The target is a DUF4142 domain-containing protein from Noviherbaspirillum, or possibly one domain of it.

Target sequence: MNQLAIANMAEIEAGKIALNKSKDEQVRSFAQKMVDDHTAAQSQLKDLAQAKGATLPDNLDAKHKAEIKKLSALSGDKFDKAYLTKGGVADHRQAHALLGRIEKQAKDSDLKTLASNMMPKINEHSDMAKQAMSHNPAATTGASGTKGTSASGASKSWSGKKSGESQTGSESGK

Starting minibinder sequence: SPEAIMELLIMAHIDLLNYNYRLLAEENGAADDEDDEDDAASRAIQAEFDRMVDRSLAELEELAAIIFQ

In silico complex, binder last:
Amino acid sequence: MNQLAIANMAEIEAGKIALNKSKDEQVRSFAQKMVDDHTAAQSQLKDLAQAKGATLPDNLDAKHKAEIKKLSALSGDKFDKAYLTKGGVADHRQAHALLGRIEKQAKDSDLKTLASNMMPKINEHSDMAKQAMSHNPAATTGASGTKGTSASGASKSWSGKKSGESQTGSESGK
Amino acid sequence: SPEAIMELLIMAHIDLLNYNYRLLAEENGAADDEDDEDDAASRAIQAEFDRMVDRSLAELEELAAIIFQ
């Protein structure tokens, strides 16, 4: 439990730093989600530790402090890239590994069901981080690949309003 | 609820795995991009990570037995 509590505190601290330093709304939205989720996890760890008569650490260890210091020294788009790279892509690979292991190998059926239900949440975090990175042009090499997206059209879904009232059904979903 | 408690504990394990994997990759100096999975260093990193995942599963099974019972 001690290492879990330290990991949560580190994610909360990093997210709070991002909320103070980033001006990118999608980075800030991702950071707020991370702060909220990990704060809830820490509260549950505290309750479990209390029930077992254990105490959780109040401070980050030296390695996490060094990580926070490195992140805190960055600014602007470099900060945003570093924060999202650490939190977005790497998190989801490891999450899929654990959740997949639980789904395949756990004996407790409630635990297996819970892992299956969590996969969409993990994918949501990944999508938010990827969207925030694509809005950060200083993150450079771009975005979605070596070729420009075919920016024309196929994903054109805005009717700007309800498509049901394009009275003329006219544009017929184009 | 017991499901909400377990979900938060699983998320805490995921955070711990992400942190430890990154430290493991940095200490071995080569695995940031993971482009070469045939590399002996990459295989060693993966083997250590798999052991971390096994430990996380074992702890989560113990917690599930307590929390769902």
């Amino acid at each position: 439990m001690n290492q879990l509590a330290i990991a949560n505190m580190a994610e909360i601290e990093a997210g709070k730093i991002a909320l103070n330093k980033s001006k990118d709304e999608q980075v800030r939205s991702f950071a707020q989600k991370m702060v909220d989720d990990h704060t809830a996890a820490q509260s549950q760890l505290k309750d479990l530790a209390q029930a077992k008569g254990a105490t959780l650490p109040d401070n980050l260890d030296a390695k996490h402090k060094a990580e926070i210091k490195k992140l805190s020294a960055l600014s602007g788009d470099k900060f945003d890239k570093a924060y999202l790279t650490k939190g977005g892509v790497a998190d989801h690979r490891q999450a899929h590994a654990l959740l997949g292991r639980i789904e395949k190998q756990a004996k407790d059926s409630d635990l297996k069901t819970l892992a299956s239900n969590m996969m969409p949440k993990i994918n949501e975090h990944s999508d938010m981080a990827k969207q925030a990175m694509s809005h950060n042009p200083a993150a450079t090499t771009g975005a979605s690949g070596t070729k420009g997206t075919s920016a024309s059209g196929a994903s054109k879904s805005w009717s700007g309003k309800k498509s049901g009232e394009s009275q003329t059904g006219s544009e017929s979903g184009k | 609820s017991p499901e909400a408690i377990m979900e938060l504990l699983i998320m805490a394990h995921i955070d711990l795995l992400n942190y430890n994997y990154r430290l493991l990759a940095e200490e071995n100096g080569a695995a940031d991009d993971e482009d070469d999975e045939d590399d002996a260093a990459s295989r060693a990193i993966q083997a250590e990570f798999d052991r971390m995942v096994d430990r996380s599963l074992a702890e989560l099974e113990e917690l599930a037995a307590i929390i769902f019972q």

All structures and changes in binding described here come from prediction, not from measurement.

The first variant combines Glu7Val and Leu8Trp in the binder's first helix, and it underperforms the starting design in silico. Glu7 lies against target Leu114 and Met118 and forms a salt bridge with Lys121, whereas valine keeps only Met118. Trp8 retains leucine's contacts with target Ala40 and Ala41 and adds Asp37. Either the shorter reach of valine or the bulk of tryptophan could be responsible. The starting design remains the baseline.

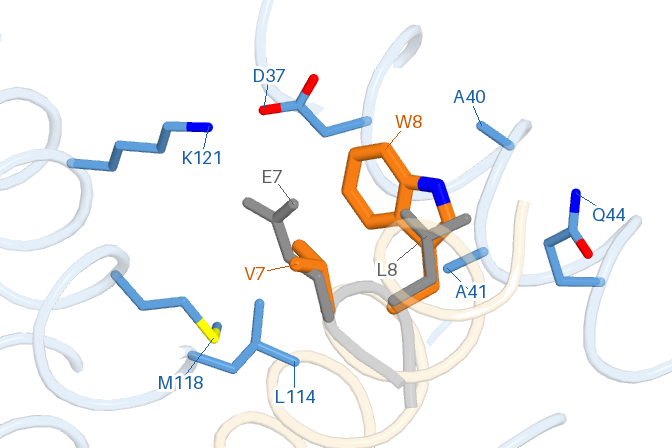
Leu8Trp and Glu7Val, with old side chains in gray, new ones in orange, and target residues including Ala40, Met118 and Lys121 in blue. These views use one predicted model apiece and draw its polar contacts as dashes; only those that persist from model to model count as bonds in the text.

Asp54Tyr with Leu60Phe, in the second helix, leaves predicted binding about the same. Tyr54 gives up a salt bridge to target Arg101 and only grazes that residue and Gln105, while position 60 shifts from target Leu98 to Leu4. Other contacts come and go along the binder, suggesting a rearranged fit with no net benefit. Neither mutation is kept.

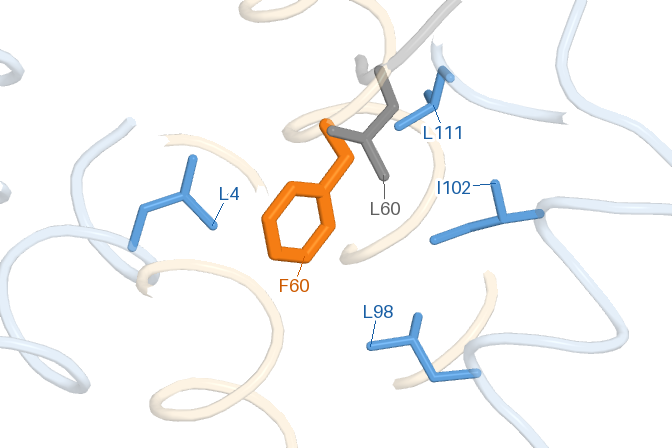
Leu60Phe with target Leu4, Leu98, Ile102 and Leu111.

Pairing Leu17Tyr with Glu61Ser is expected to reduce affinity. In the baseline, Leu17 rests against target Gln94 and Leu98, and Glu61 touches Ala106 and hydrogen-bonds to the backbone of Lys107. Tyrosine may be too large for the first site, or serine too short for the second. The variant cannot be placed reliably on the target, so there are no new contacts to judge from, and it is dropped.

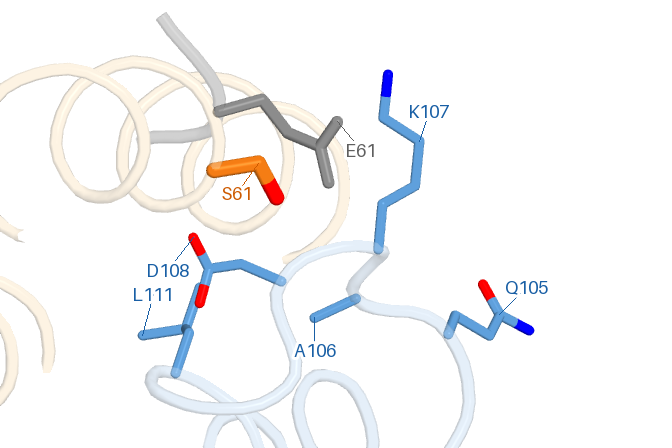
Glu61Ser with the target stretch from Gln105 to Asp108, and Leu111.

Leu57Ile scores level with the baseline. This second-helix side chain keeps target Ile102 and trades Ala106 for Arg101, while binder Leu60 loses touch with target Leu98. The site appears to accept either branching pattern in a hydrophobic residue of this size, and leucine stays.

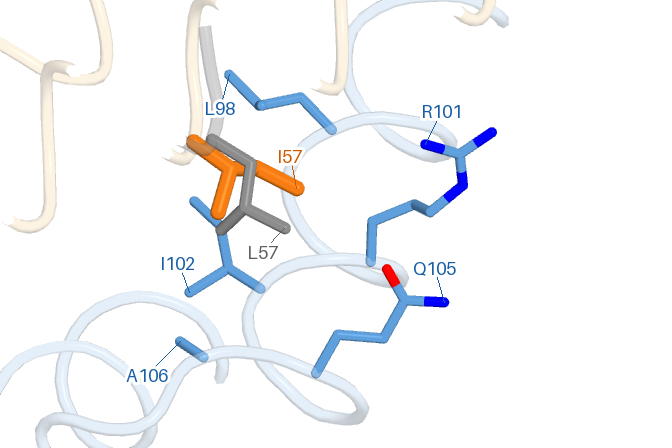
Leu57Ile with target Leu98, Arg101, Ile102 and Ala106.

With Tyr21Met and Asp50Glu, affinity is expected to be essentially unchanged. Met21 settles against target Gln94, which tyrosine only brushes, and the longer Glu50 reaches target Arg101 to form a salt bridge. That arginine already pairs with binder Asp54, so a further acidic partner may add little. The pair is not adopted.

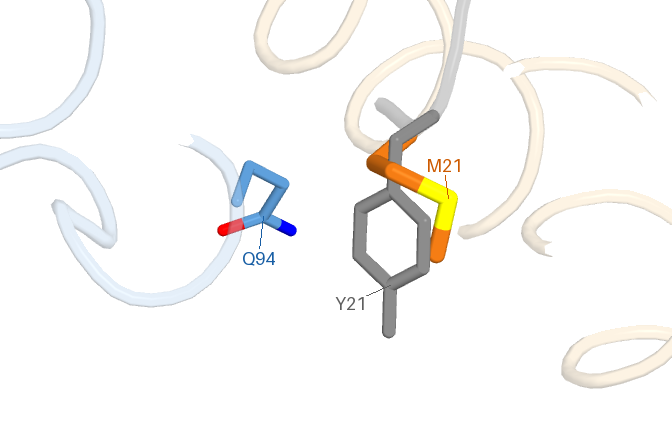
Tyr21Met beside target Gln94.

Next comes Leu23Gln, in the first helix, and predicted binding is stronger. Leucine makes only a glancing contact with target Lys63, and glutamine an equally light one with Glu67, so the contacts do little to explain the gain. A polar amide plausibly suits this charged edge better than a hydrophobic side chain with little to bury against. This variant becomes the baseline.

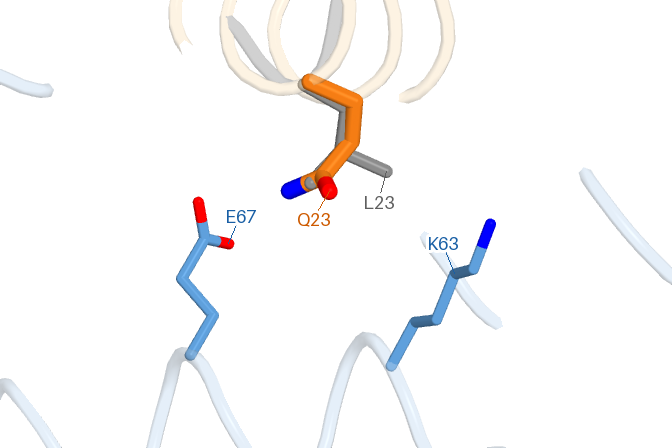
Leu23Gln with target Lys63 and Glu67.

Tyr19Phe together with Asn20Gln performs on a par with the new baseline in silico. Phenylalanine sits against target Lys63, His64 and Glu67 just as tyrosine does, and neither amide at position 20 engages the target consistently. Both mutations are conservative, and neither is carried forward.

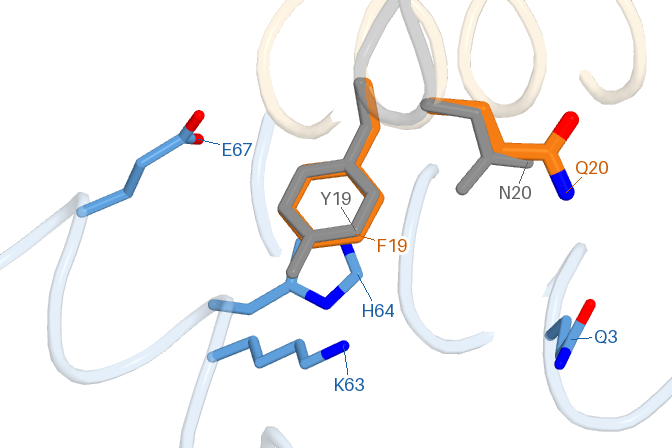
Tyr19Phe and Asn20Gln with target Gln3, Lys63, His64 and Glu67.

For Glu59Gln and Ala65Met, in the second helix, predicted binding holds steady. The original residues merely skim the target, Glu59 at Leu4 and Ala65 at Asp108, and their replacements make no lasting contact. Removing a charge and adding hydrophobic bulk seem to matter little at these margins, so the baseline stands.

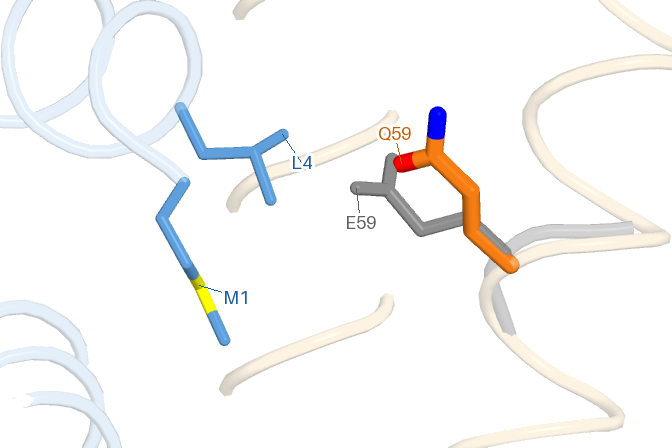
Glu59Gln with target Met1 and Leu4.

Tyr19Phe on its own also scores about the same as the baseline. The ring again meets target Lys63, His64 and Glu67. With the mutation isolated, the tyrosine hydroxyl looks dispensable, but removing it brings no advantage and Tyr19 is retained.

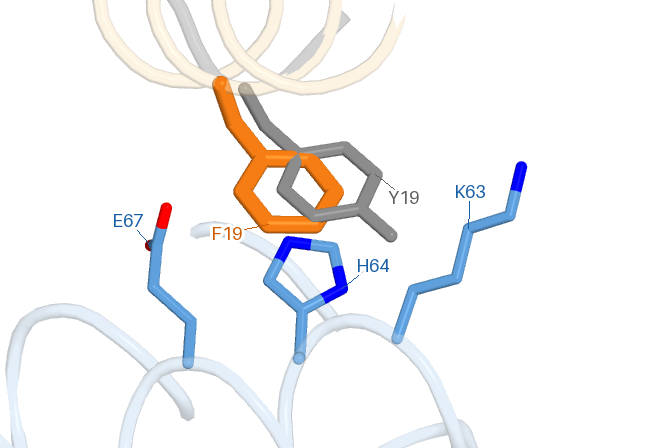
Tyr19Phe with target Lys63, His64 and Glu67.

Met6Lys, early in the first helix, is expected to have little effect on affinity. Lysine's hydrocarbon stem preserves methionine's contacts with target Leu111 and Leu114, and its charged tip forms salt bridges with Asp108 and Asp110. Meanwhile, binder Phe68 loses its contacts with target Asp110 and Leu111. That loss, along with the cost of stripping water from charged groups, may cancel the gain. Methionine stays.

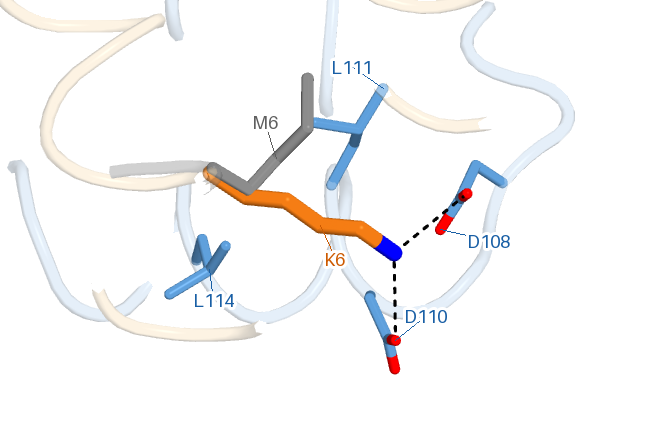
Met6Lys with target Asp108, Asp110, Leu111 and Leu114.

The variant carrying Leu9Tyr and Leu17Thr scores below the baseline. Tyr9 maintains leucine's contacts with target Leu45 and Leu48 and adds a hydrogen bond to the backbone of Gln44. The smaller Thr17, however, no longer reaches target Leu98, and binder Leu60 loses that contact too. Poorer coverage of Leu98 is a plausible cause, though the extra bulk of Tyr9 cannot be excluded. Both mutations are discarded.

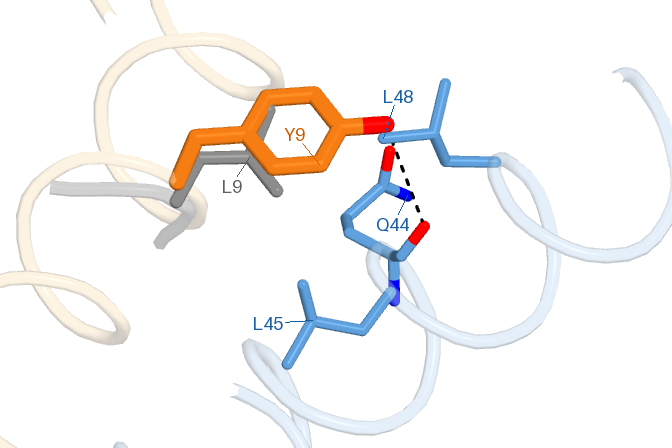
Leu9Tyr with target Gln44, Leu45 and Leu48.

When Ile14Met is combined with Tyr19Lys, predicted binding is weaker. Methionine extends beyond isoleucine's contact with target Ala95 to Leu98, Leu99 and Ile122. Lys19 forms a salt bridge with target Glu11 but abandons Lys63, His64 and Glu67. Since phenylalanine is tolerated at position 19, the missing ring is a reasonable suspect, although methionine could also be crowding its site. The baseline is unchanged.

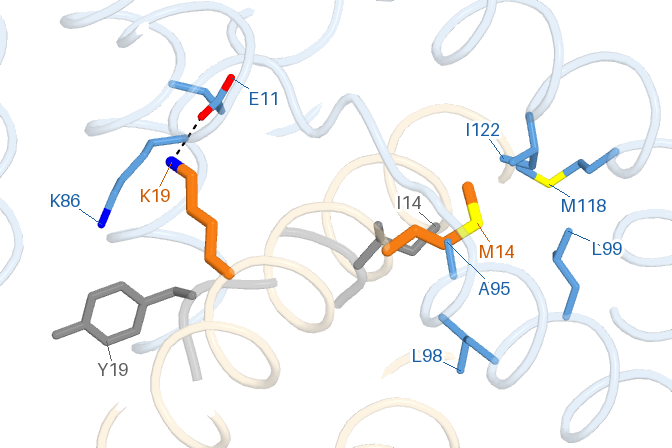
Ile14Met and Tyr19Lys with target residues including Glu11, Ala95, Leu98, Leu99 and Ile122.

Gly29Arg with Leu63Phe outperforms the baseline in silico. Position 29, in the first helix, has no consistent target contact with either residue. In the second helix, Leu63 touches only target Leu48, while phenylalanine spans a hydrophobic patch of Met1, Leu4, Leu45 and Leu48. Elsewhere, binder Glu27 gains a salt bridge with target Lys63, and binder Asn18 loses its hydrogen bond to target Asp91. Filling the patch is the likeliest source of the gain, but arginine also favors a helix more than glycine does, and neither mutation is tested alone. Both enter the baseline.

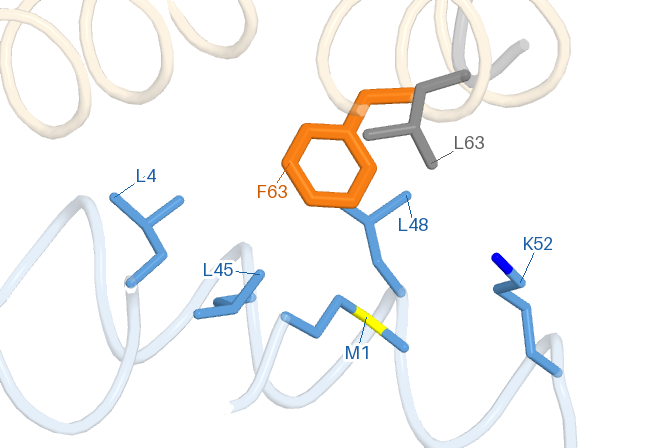
Leu63Phe with target Met1, Leu4, Leu45, Leu48 and Lys52.

Glu7Ala leaves the expected affinity about where it is. Alanine still contacts target Leu114 and Met118 but cannot form the salt bridge with Lys121. That bridge therefore seems to contribute little, which makes its loss an unlikely explanation for the result of Glu7Val with Leu8Trp. Glu7 remains in place.

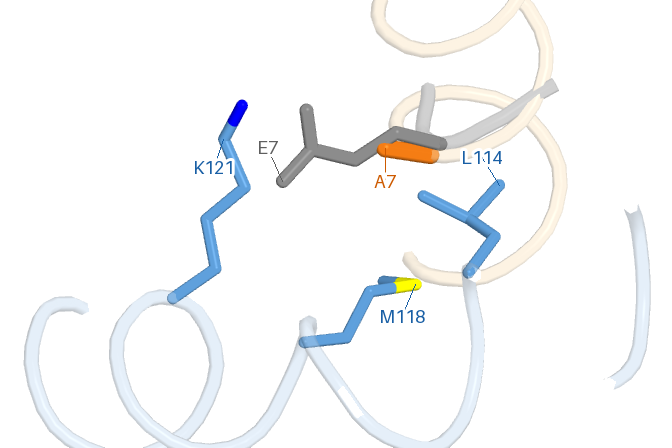
Glu7Ala with target Leu114, Met118 and Lys121.

Asn18Ser plus Asp32Glu scores on a level with the baseline. Position 18 exchanges its contact with target Gln94 for a hydrogen bond to Asp91, and position 32, in the binder's loop, stays clear of the target. Binder Asp15 also comes close to target Asp91, where repulsion between like charges may offset the new bond. Neither mutation is taken up.

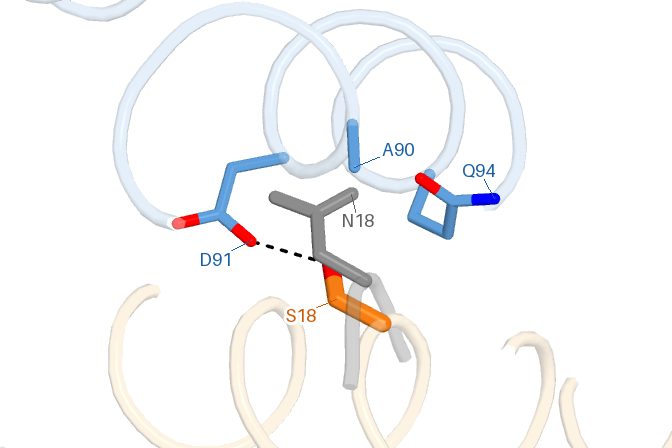
Asn18Ser with target Ala90, Asp91 and Gln94.

The best design overall carries Leu23Gln, Gly29Arg and Leu63Phe. Its predicted binding is far stronger than that of the starting design, and its interface is modelled with confidence.

Final sequence: SPEAIMELLIMAHIDLLNYNYRQLAEENRAADDEDDEDDAASRAIQAEFDRMVDRSLAELEEFAAIIFQ

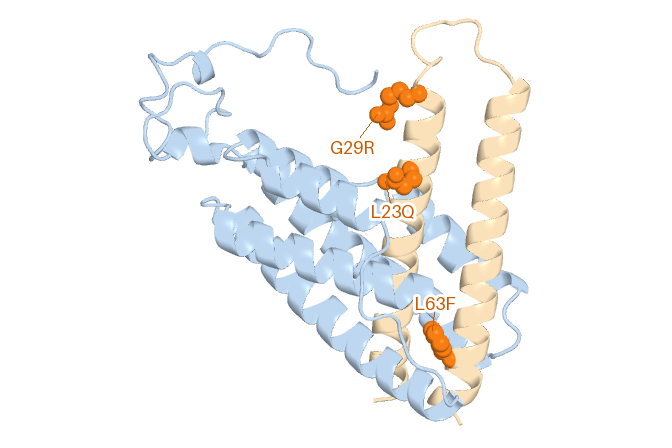
The final complex, with the target in pale blue, the binder in pale orange and the side chains that differ from the start as orange spheres.

Against this target, the predictions favor hydrophobic side chains on both binder helices, sized to fit their sites. Binder Leu9 and Phe63 meet target Leu48, with the aromatic ring also covering Met1, Leu4 and Leu45. Binder Leu17, Val53 and Leu60 gather around target Leu98, while Met6, Ile10, Met11 and Ile14 line the target surface that includes Leu111, Leu114, Met118 and Ile122. Leucine appears well suited to position 17, since variants with tyrosine or threonine there both score lower, though each includes another mutation. Position 57 accepts leucine or isoleucine, and position 19 either tyrosine or phenylalanine against target His64 and Glu67.

At the charged rim, the predictions prefer glutamine to leucine at binder position 23, and in the final model it hydrogen-bonds to target Glu67. The models also retain binder Glu61 against the backbone of target Lys107. Additional salt bridges from positions 6 and 50 bring no predicted benefit, and the one from position 7 can be spared. The changes to avoid, on the evidence of paired mutations, are those that uncover target Leu98, remove the ring at binder position 19, or combine valine at 7 with tryptophan at 8.